A tyrosine near the end of a helix was the landmark of this site on heat shock cognate 70, and the starting nanobody met it with two aromatic side chains. All structures and effects on binding were computed, not measured, with outcomes reflecting how a structure prediction model rated each interface.

Target sequence: MVSEAEKYKNEDEAQKQRIGAKNALESYAYNMKSTMEDDKMKNKVSEDARKTVIDKCAEAVDWLDKNQTAEKDEFEYQHKKLEKVCQPIITKLYQAGGTPEGGMPSGMPGGGMPVGFAGTT

Starting nanobody: QVQLQESGGGLVQAGESLRLSCAASGGTSNLFSMGWFRQAPGKEREFVASIYVASGYTYAMDFVKGRFTISRDNSKNTLYLQMNSLKPEDTAVYYCAAMAPRPDGYPGVLDFYWGQGTQVTVSS

Modelled complex:
């Protein structure tokens, strides 16, 4: 009884970690793919870079569908592999985005509210 | 909208340690991930490490593995980077970054947010 209770606790903890790794990979792949498919990204990321991320994310999803009983380490390997492809592209996107202060008109409340209407001060 | 503020940078000697912090505010209930990037003078910004908020799952690049540890305090919405065994080549501005849904975007579509950066200088 005591030995069996300890066994179930260890199996539950391992299952939680495995599911966590699976969910992290799945969420990363789906969200990254959806983000790169968004039309907003068309002018911010080269078509080749977008396709690379989309294709690698799709490969990861396909792998997940075929390997739902994989071990934690296998999910982690796939996630690291996918992140190595995606992070350089994301980094270049942020570099192209420049400073947090962007252009004054794009950063103003109300999307270009007339300056003269807001007063002379 | 998510706002990020880094702190903890400074000047240290090679072999020493430093702990960076990044406080997140403004719409933090939907944070998908947080991470650290760095940019050395004259070089492109590079990915260092990330953490996925819901799972706590972490990734770090091989060039810092074993020396840098990323972690997050969920109760304070604060991301950390513990940097041990620092080398002069670790000298850079370190940026906190986050991925979160756009306020007006489609479900699952993420935007990317940056902090202002904190300078880390490692002298030989």
């Amino acid at each position: 009884m005591v030995s069996e209770a300890e066994k179930y606790k260890n199996e539950d903890e391992a299952q939680k970690q495995r599911i966590g790794a699976k969910n992290a990979l799945e969420s990363y792949a789906y969200n990254m793919k959806s983000t790169m498919e968004d039309d907003k990204m068309k002018n911010k990321v080269s078509e080749d870079a977008r396709k690379t991320v989309i294709d690698k994310c799709a490969e990861a999803v396909d792998w997940l569908d075929k390997n739902q009983t994989a071990e934690k380490d296998e999910f982690e390997y796939q996630h690291k592999k996918l992140e190595k492809v995606c992070q350089p592209i994301i980094t270049k996107l942020y570099q192209a985005g420049g400073t947090p202060e962007g252009g004054m008109p794009s950063g103003m409340p109300g999307g270009g509210m007339p300056v003269g209407f807001a007063g002379t001060t | 909208q998510v706002q990020l503020q880094e702190s903890g940078g400074g000047l240290v000697q090679a072999g020493e340690s430093l702990r960076l912090s990044c406080a997140a505010s403004g719409g933090t209930s939907n944070l998908f991930s947080m991470g650290w990037f760095r940019q050395a003078p004259g070089k492109e910004r590079e990915f260092v490490a990330s953490i996925y908020v819901a799972s706590g799952y972490t990734y770090a690049m091989d060039f810092v593995k074993g020396r840098f540890t990323i972690s997050r305090d969920n109760s304070k919405n604060t991301l950390y980077l513990q940097m041990n065994s620092l080398k002069p080549e670790d000298t850079a501005v370190y940026y906190c970054a986050a991925m979160a849904p756009r306020p007006d975007g489609y479900p699952g579509v993420l935007d990317f947010y940056w902090g202002q950066g904190t300078q880390v200088t490692v002298s030989s």

Residues were numbered sequentially along each chain, without an antibody scheme, making the target's landmark Tyr94.

## Mutant 1: p.Leu110Asn

Leu110, in the nanobody's CDR3 loop, rested on target Asn31 and made a backbone hydrogen bond to target Thr35. With asparagine there, the design was inferior by the score and was dropped. No reliable pose emerged, although the loss of a nonpolar contact was a plausible cause.

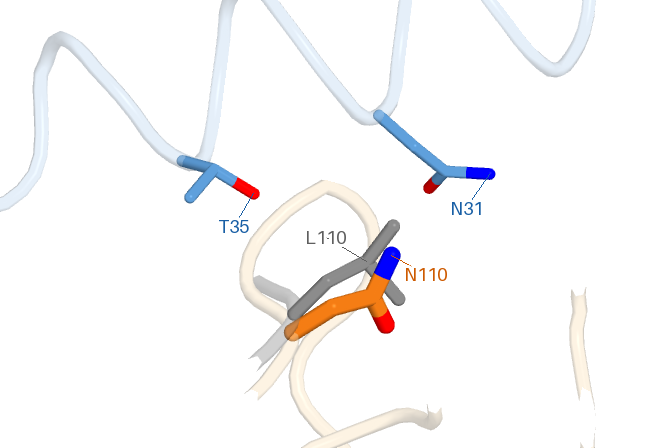
The p.Leu110Asn mutation, with the old side chain gray, the new one orange, and target Asn31 and Thr35 blue. Each close-up shows one of several predicted models, with close polar atoms joined by dashes; some don't hold up in repeat predictions, and the text doesn't count them.

## Mutant 2: p.Tyr52Pro + p.Tyr59Phe

Both CDR2 tyrosines hydrogen-bonded to target His79, with Tyr52 also touching target Tyr28 and Tyr59 target Glu83. The mutant scored about level with the starting design, which was retained. In a shifted pose, Pro52 lay against target Glu83, Phe59 grazed target Gln87, and binder Tyr57 reached target Lys84, perhaps offsetting the lost bonds.

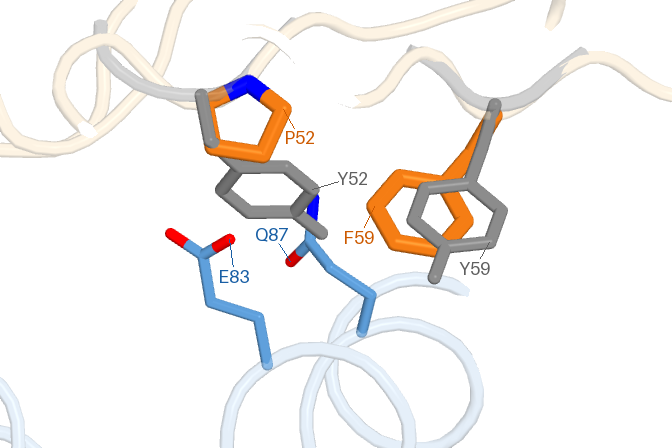
The p.Tyr52Pro + p.Tyr59Phe mutations beside target Glu83 and Gln87.

## Mutant 3: p.Gly105Ser + p.Pro107Tyr

Neither Gly105 nor Pro107 in CDR3 had a lasting contact with the target. Their joint replacement was superior by the score and became the best design so far. As the pose adjusted, Tyr107 lay across target Glu26, Ser27 and Tyr30, hydrogen-bonding to Glu26 and, through the backbone, to target Ser34. Ser105 remained unengaged, making the tyrosine the likelier contributor, though this pair could not establish that.

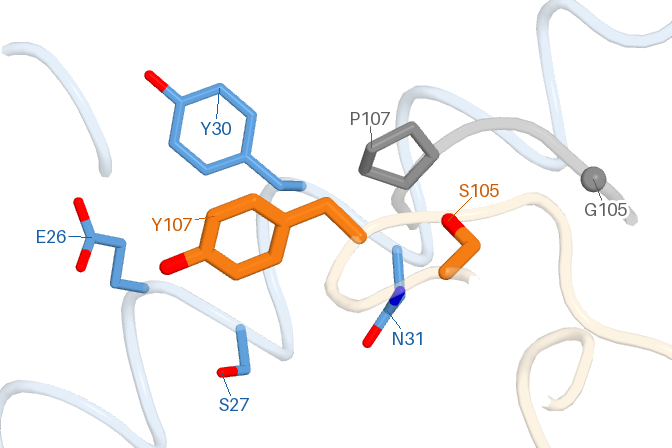
The p.Gly105Ser + p.Pro107Tyr mutations with target Glu26, Ser27, Tyr30 and Asn31.

## Mutant 4: p.Val109Ala

Val109 in CDR3 touched target Ser34 and Asp38. Shortening it to alanine gave a superior score, and the mutation was carried forward. Ala109 sat against target Ser34 and Thr35, while binder Ser33, Met34 and Phe47 gained contacts with target Tyr94 and binder Ala97 lost one. The smaller side chain may have let the loop settle more comfortably against the helix.

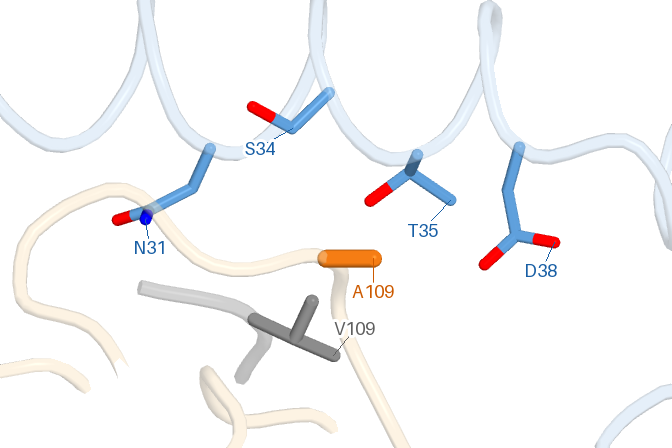
The p.Val109Ala mutation among target Asn31, Ser34, Thr35 and Asp38.

## Mutant 5: p.Ala54Ser + p.Tyr107Pro

Ala54 in CDR2 touched target His79 and made a backbone hydrogen bond to target Glu83, while Tyr107 covered target Glu26, Ser27 and Tyr30. By the score, this mutant was inferior to the best design so far. Ser54 bonded to Glu83, but Pro107 offered only backbone bonds to target Tyr30 and Ser34. Removal of the aromatic ring was a likely cost, although the serine might have contributed.

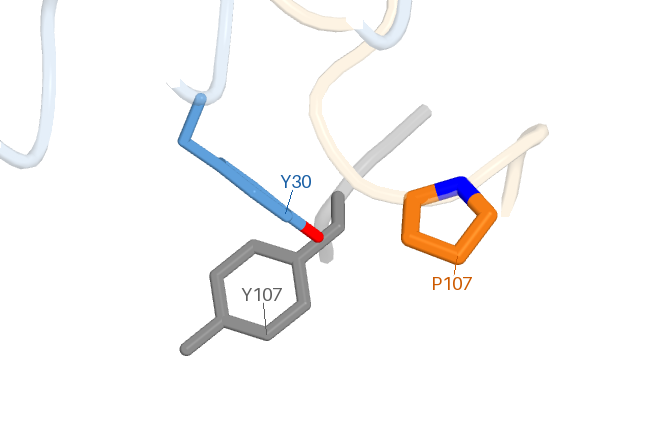
The p.Tyr107Pro mutation beside target Tyr30.

## Mutant 6: p.Phe32Glu + p.Gly108Arg

Phe32 in CDR1 nestled against target Tyr28, Asn31 and Met32, and the backbone of CDR3 Gly108 bonded to the same asparagine. The double mutant proved far inferior by the score. It adopted a different pose, with Glu32 hydrogen-bonded to target Ser27 and Asn31, and Arg108 skimming target Asn31 and Ser34. Either charge on a largely nonpolar patch or bulk in place of glycine could have been responsible.

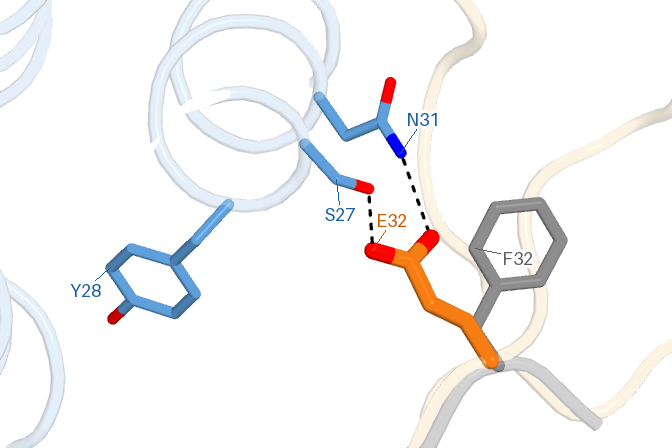
The p.Phe32Glu mutation with target Ser27, Tyr28 and Asn31.

## Mutant 7: p.Tyr107Pro

Binder Tyr107, which spanned target Glu26, Ser27 and Tyr30, was now reverted alone. The result was inferior by the score, so the tyrosine stayed. Pro107 preserved only the backbone bond to target Ser34. This isolated the value of the tyrosine, whose ring probably supplied a broad packing surface and whose hydroxyl could pair with the glutamate.

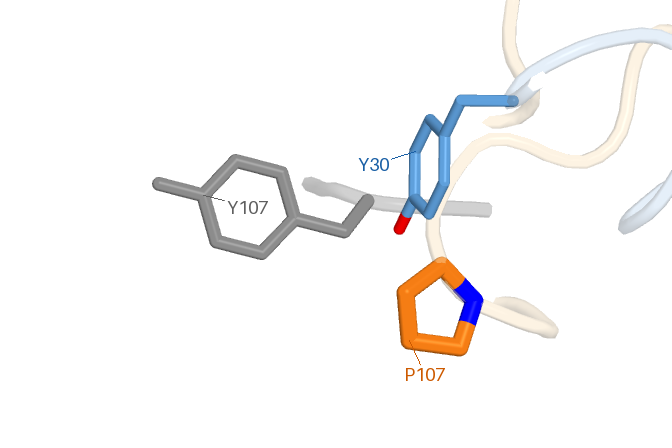
The single p.Tyr107Pro mutation next to target Tyr30.

## Mutant 8: p.Leu110Arg

In the best design so far, Leu110 leaned on target Thr35 and formed a backbone hydrogen bond with it. Arginine made the score far inferior, and the complex could not be modelled with confidence. Together with the asparagine mutant, this suggested that the position preferred a nonpolar side chain to a polar or charged one.

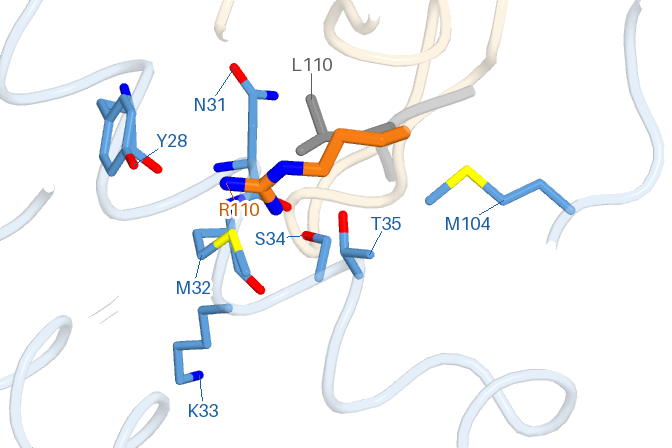
The p.Leu110Arg mutation amid target residues including Asn31, Met32 and Thr35.

## Mutant 9: p.Pro101Ile + p.Gly108Asp

Both CDR3 residues engaged target Asn31, Pro101 by packing and Gly108 through a backbone hydrogen bond. The score placed this mutant as far inferior, and there was no dependable pose to inspect. Proline and glycine may both have shaped the loop, but neither was changed alone, so their roles stayed unresolved.

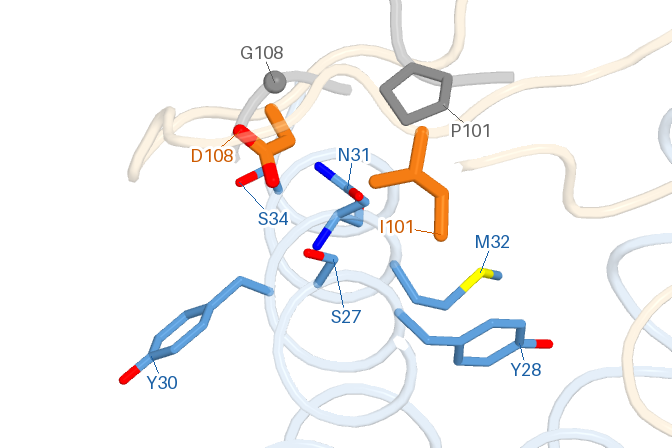
The p.Pro101Ile + p.Gly108Asp mutations near target Ser27, Tyr30, Asn31 and Ser34.

## Mutant 10: p.Phe32Leu + p.Tyr59Lys

Phe32 contacted target Tyr28, Asn31 and Met32, while Tyr59 by now rested on target Thr91. This combination was inferior by the score. Leu32 touched target Ser27 and Tyr28, Lys59 hardly reached target Glu83, and binder Ser33 lost its hold on target Tyr94. Reduced aromatic packing at either position could have explained the decline.

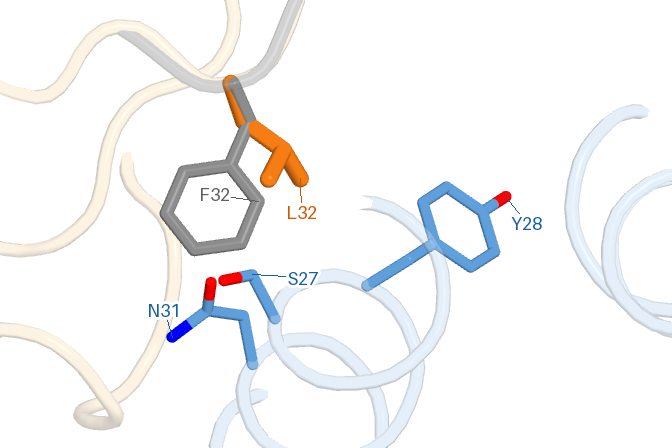
The p.Phe32Leu mutation with target Ser27, Tyr28 and Asn31.

## Mutant 11: p.Tyr52Lys + p.Ala109Arg

Tyr52 lay along target Glu83, Gln87 and Ile90 and hydrogen-bonded to target Thr91, while Ala109 fitted against target Ser34 and Thr35. Introducing two long, positive side chains gave a far inferior score and no trustworthy pose. Arginine may have crowded a spot where alanine had outperformed valine, or lysine may have replaced the ring poorly.

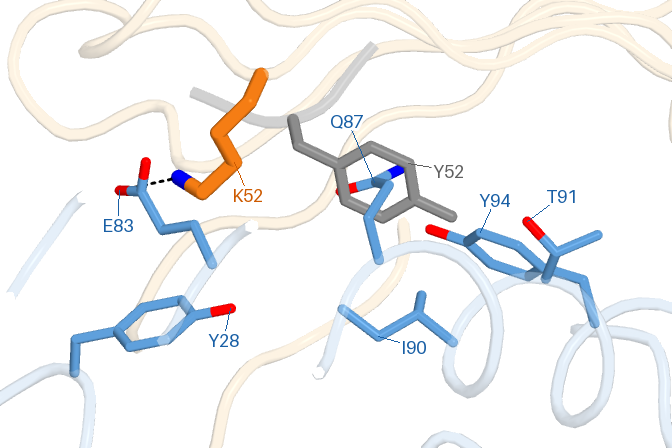
The p.Tyr52Lys mutation among target Tyr28, Glu83, Gln87, Ile90, Thr91 and Tyr94.

## Mutant 12: p.Tyr57Phe + p.Ala98Ser

Tyr57 in CDR2 touched target Gln87, and Ala98 in CDR3 only brushed target Tyr94. The mutant was comparable by the score and was not adopted. Phe57 kept the Gln87 contact and Ser98 had no consistent partner, suggesting that neither the tyrosine hydroxyl nor the alanine contact had contributed much.

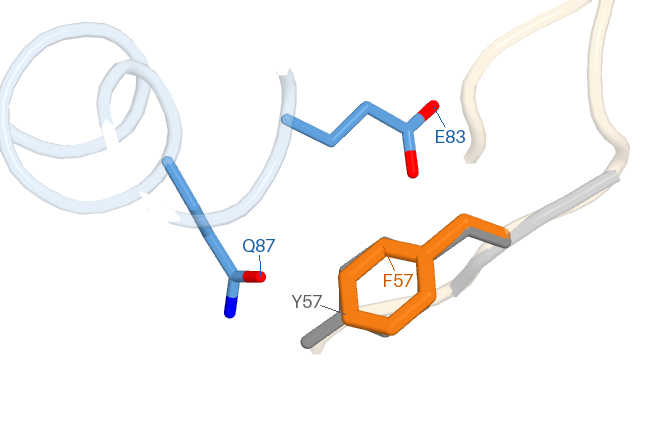
The p.Tyr57Phe mutation beside target Glu83 and Gln87.

## Mutant 13: p.Tyr57Arg

Binder Tyr57, whose only partner was target Gln87, was next exchanged for arginine. Far superior by the score, this mutant became the best design so far. Arg57 formed a salt bridge with target Glu83 and lay against target Lys80. The pose shifted, bringing binder Phe32 onto target Ile90 and giving binder Tyr52 a hydrogen bond to target Tyr28, at the expense of some contacts with target Tyr94. Charge pairing, which neither aromatic residue could provide, probably anchored this arrangement.

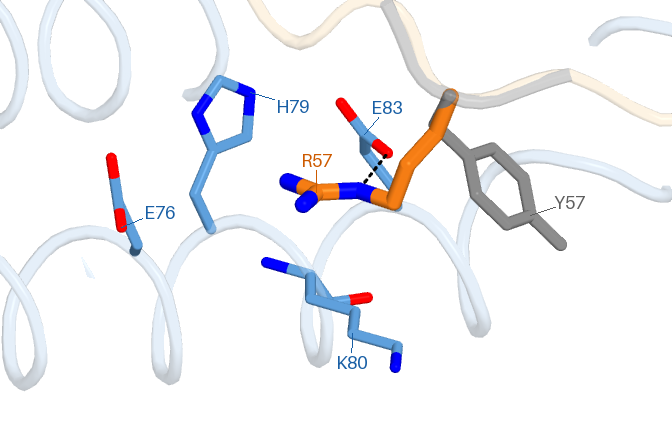
The p.Tyr57Arg mutation with target Glu76, His79, Lys80 and Glu83.

## Mutant 14: p.Tyr59Arg

Tyr59 now hydrogen-bonded to target Glu83 and rested on target Gln87. An arginine here was far inferior by the score. Arg59 touched target Thr91 without forming a salt bridge, and binder Tyr52 lost its hydrogen bonds to target Tyr28 and Gln87. A ring at position 59 seemed to help seat CDR2, consistent with the earlier double mutants carrying phenylalanine or lysine.

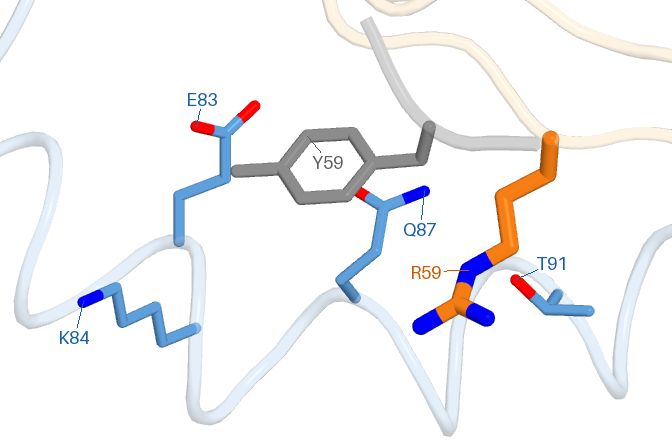
The p.Tyr59Arg mutation with target Glu83, Lys84, Gln87 and Thr91.

## Mutant 15: p.Ala109Pro + p.Phe112Trp

In CDR3, Ala109 met target Ser34 and Thr35, and Phe112 met target Leu93 and Tyr94. The score for this pair was far inferior. Pro109 retained only Ser34, Trp112 exchanged Leu93 for target Met104, and binder Phe32 slipped off target Met32 and Ile90. A constrained backbone, a larger ring or both may have displaced the nanobody.

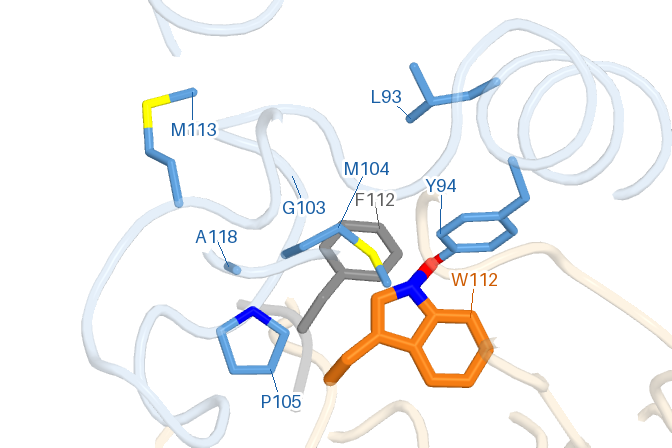
The p.Phe112Trp mutation near target Leu93, Tyr94, Met104 and Pro105.

## What the predictions favored

Mutant 13 was the best design overall, far superior to the start by the score and with a confidently predicted interface. It carried p.Tyr57Arg + p.Gly105Ser + p.Pro107Tyr + p.Val109Ala.

Final sequence: QVQLQESGGGLVQAGESLRLSCAASGGTSNLFSMGWFRQAPGKEREFVASIYVASGRTYAMDFVKGRFTISRDNSKNTLYLQMNSLKPEDTAVYYCAAMAPRPDSYYGALDFYWGQGTQVTVSS

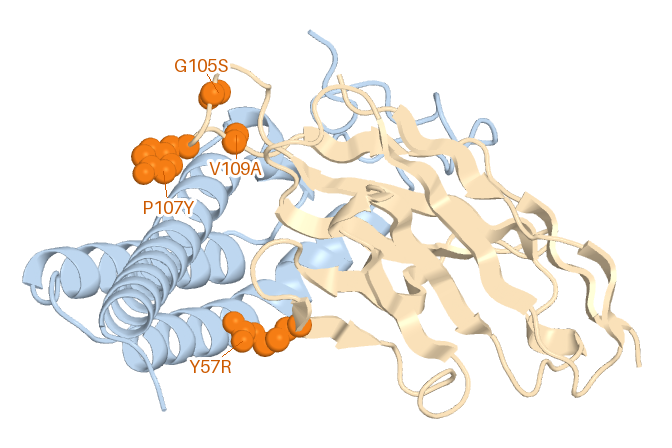
The whole final complex, with the target pale blue, the binder pale orange and the side chains that differ from the start as orange spheres.

The predictions favored a binder with arginine at position 57 to pair with target Glu83, tyrosine at 107 to cover target Glu26, Ser27 and Tyr30, and a small alanine at 109 against target Ser34 and Thr35. Single mutations also supported keeping the binder's aromatic Tyr59 and nonpolar Leu110, whereas Ser105 had no demonstrated role. In the modelled complex, binder Phe37, Phe112 and Trp114 surrounded target Tyr94, while binder Phe32 and Tyr52 bridged target Tyr28 and Ile90, although these rings were never tested individually.

The changes to avoid for predicted binding were polar or charged residues at binder position 110, arginine at 59 and proline at 107. Paired mutations argued less directly against replacing binder Phe32, Pro101, Gly108 or Phe112, and against lysine at 52 or arginine or proline at 109. Added charge was favored only where it found a salt-bridge partner.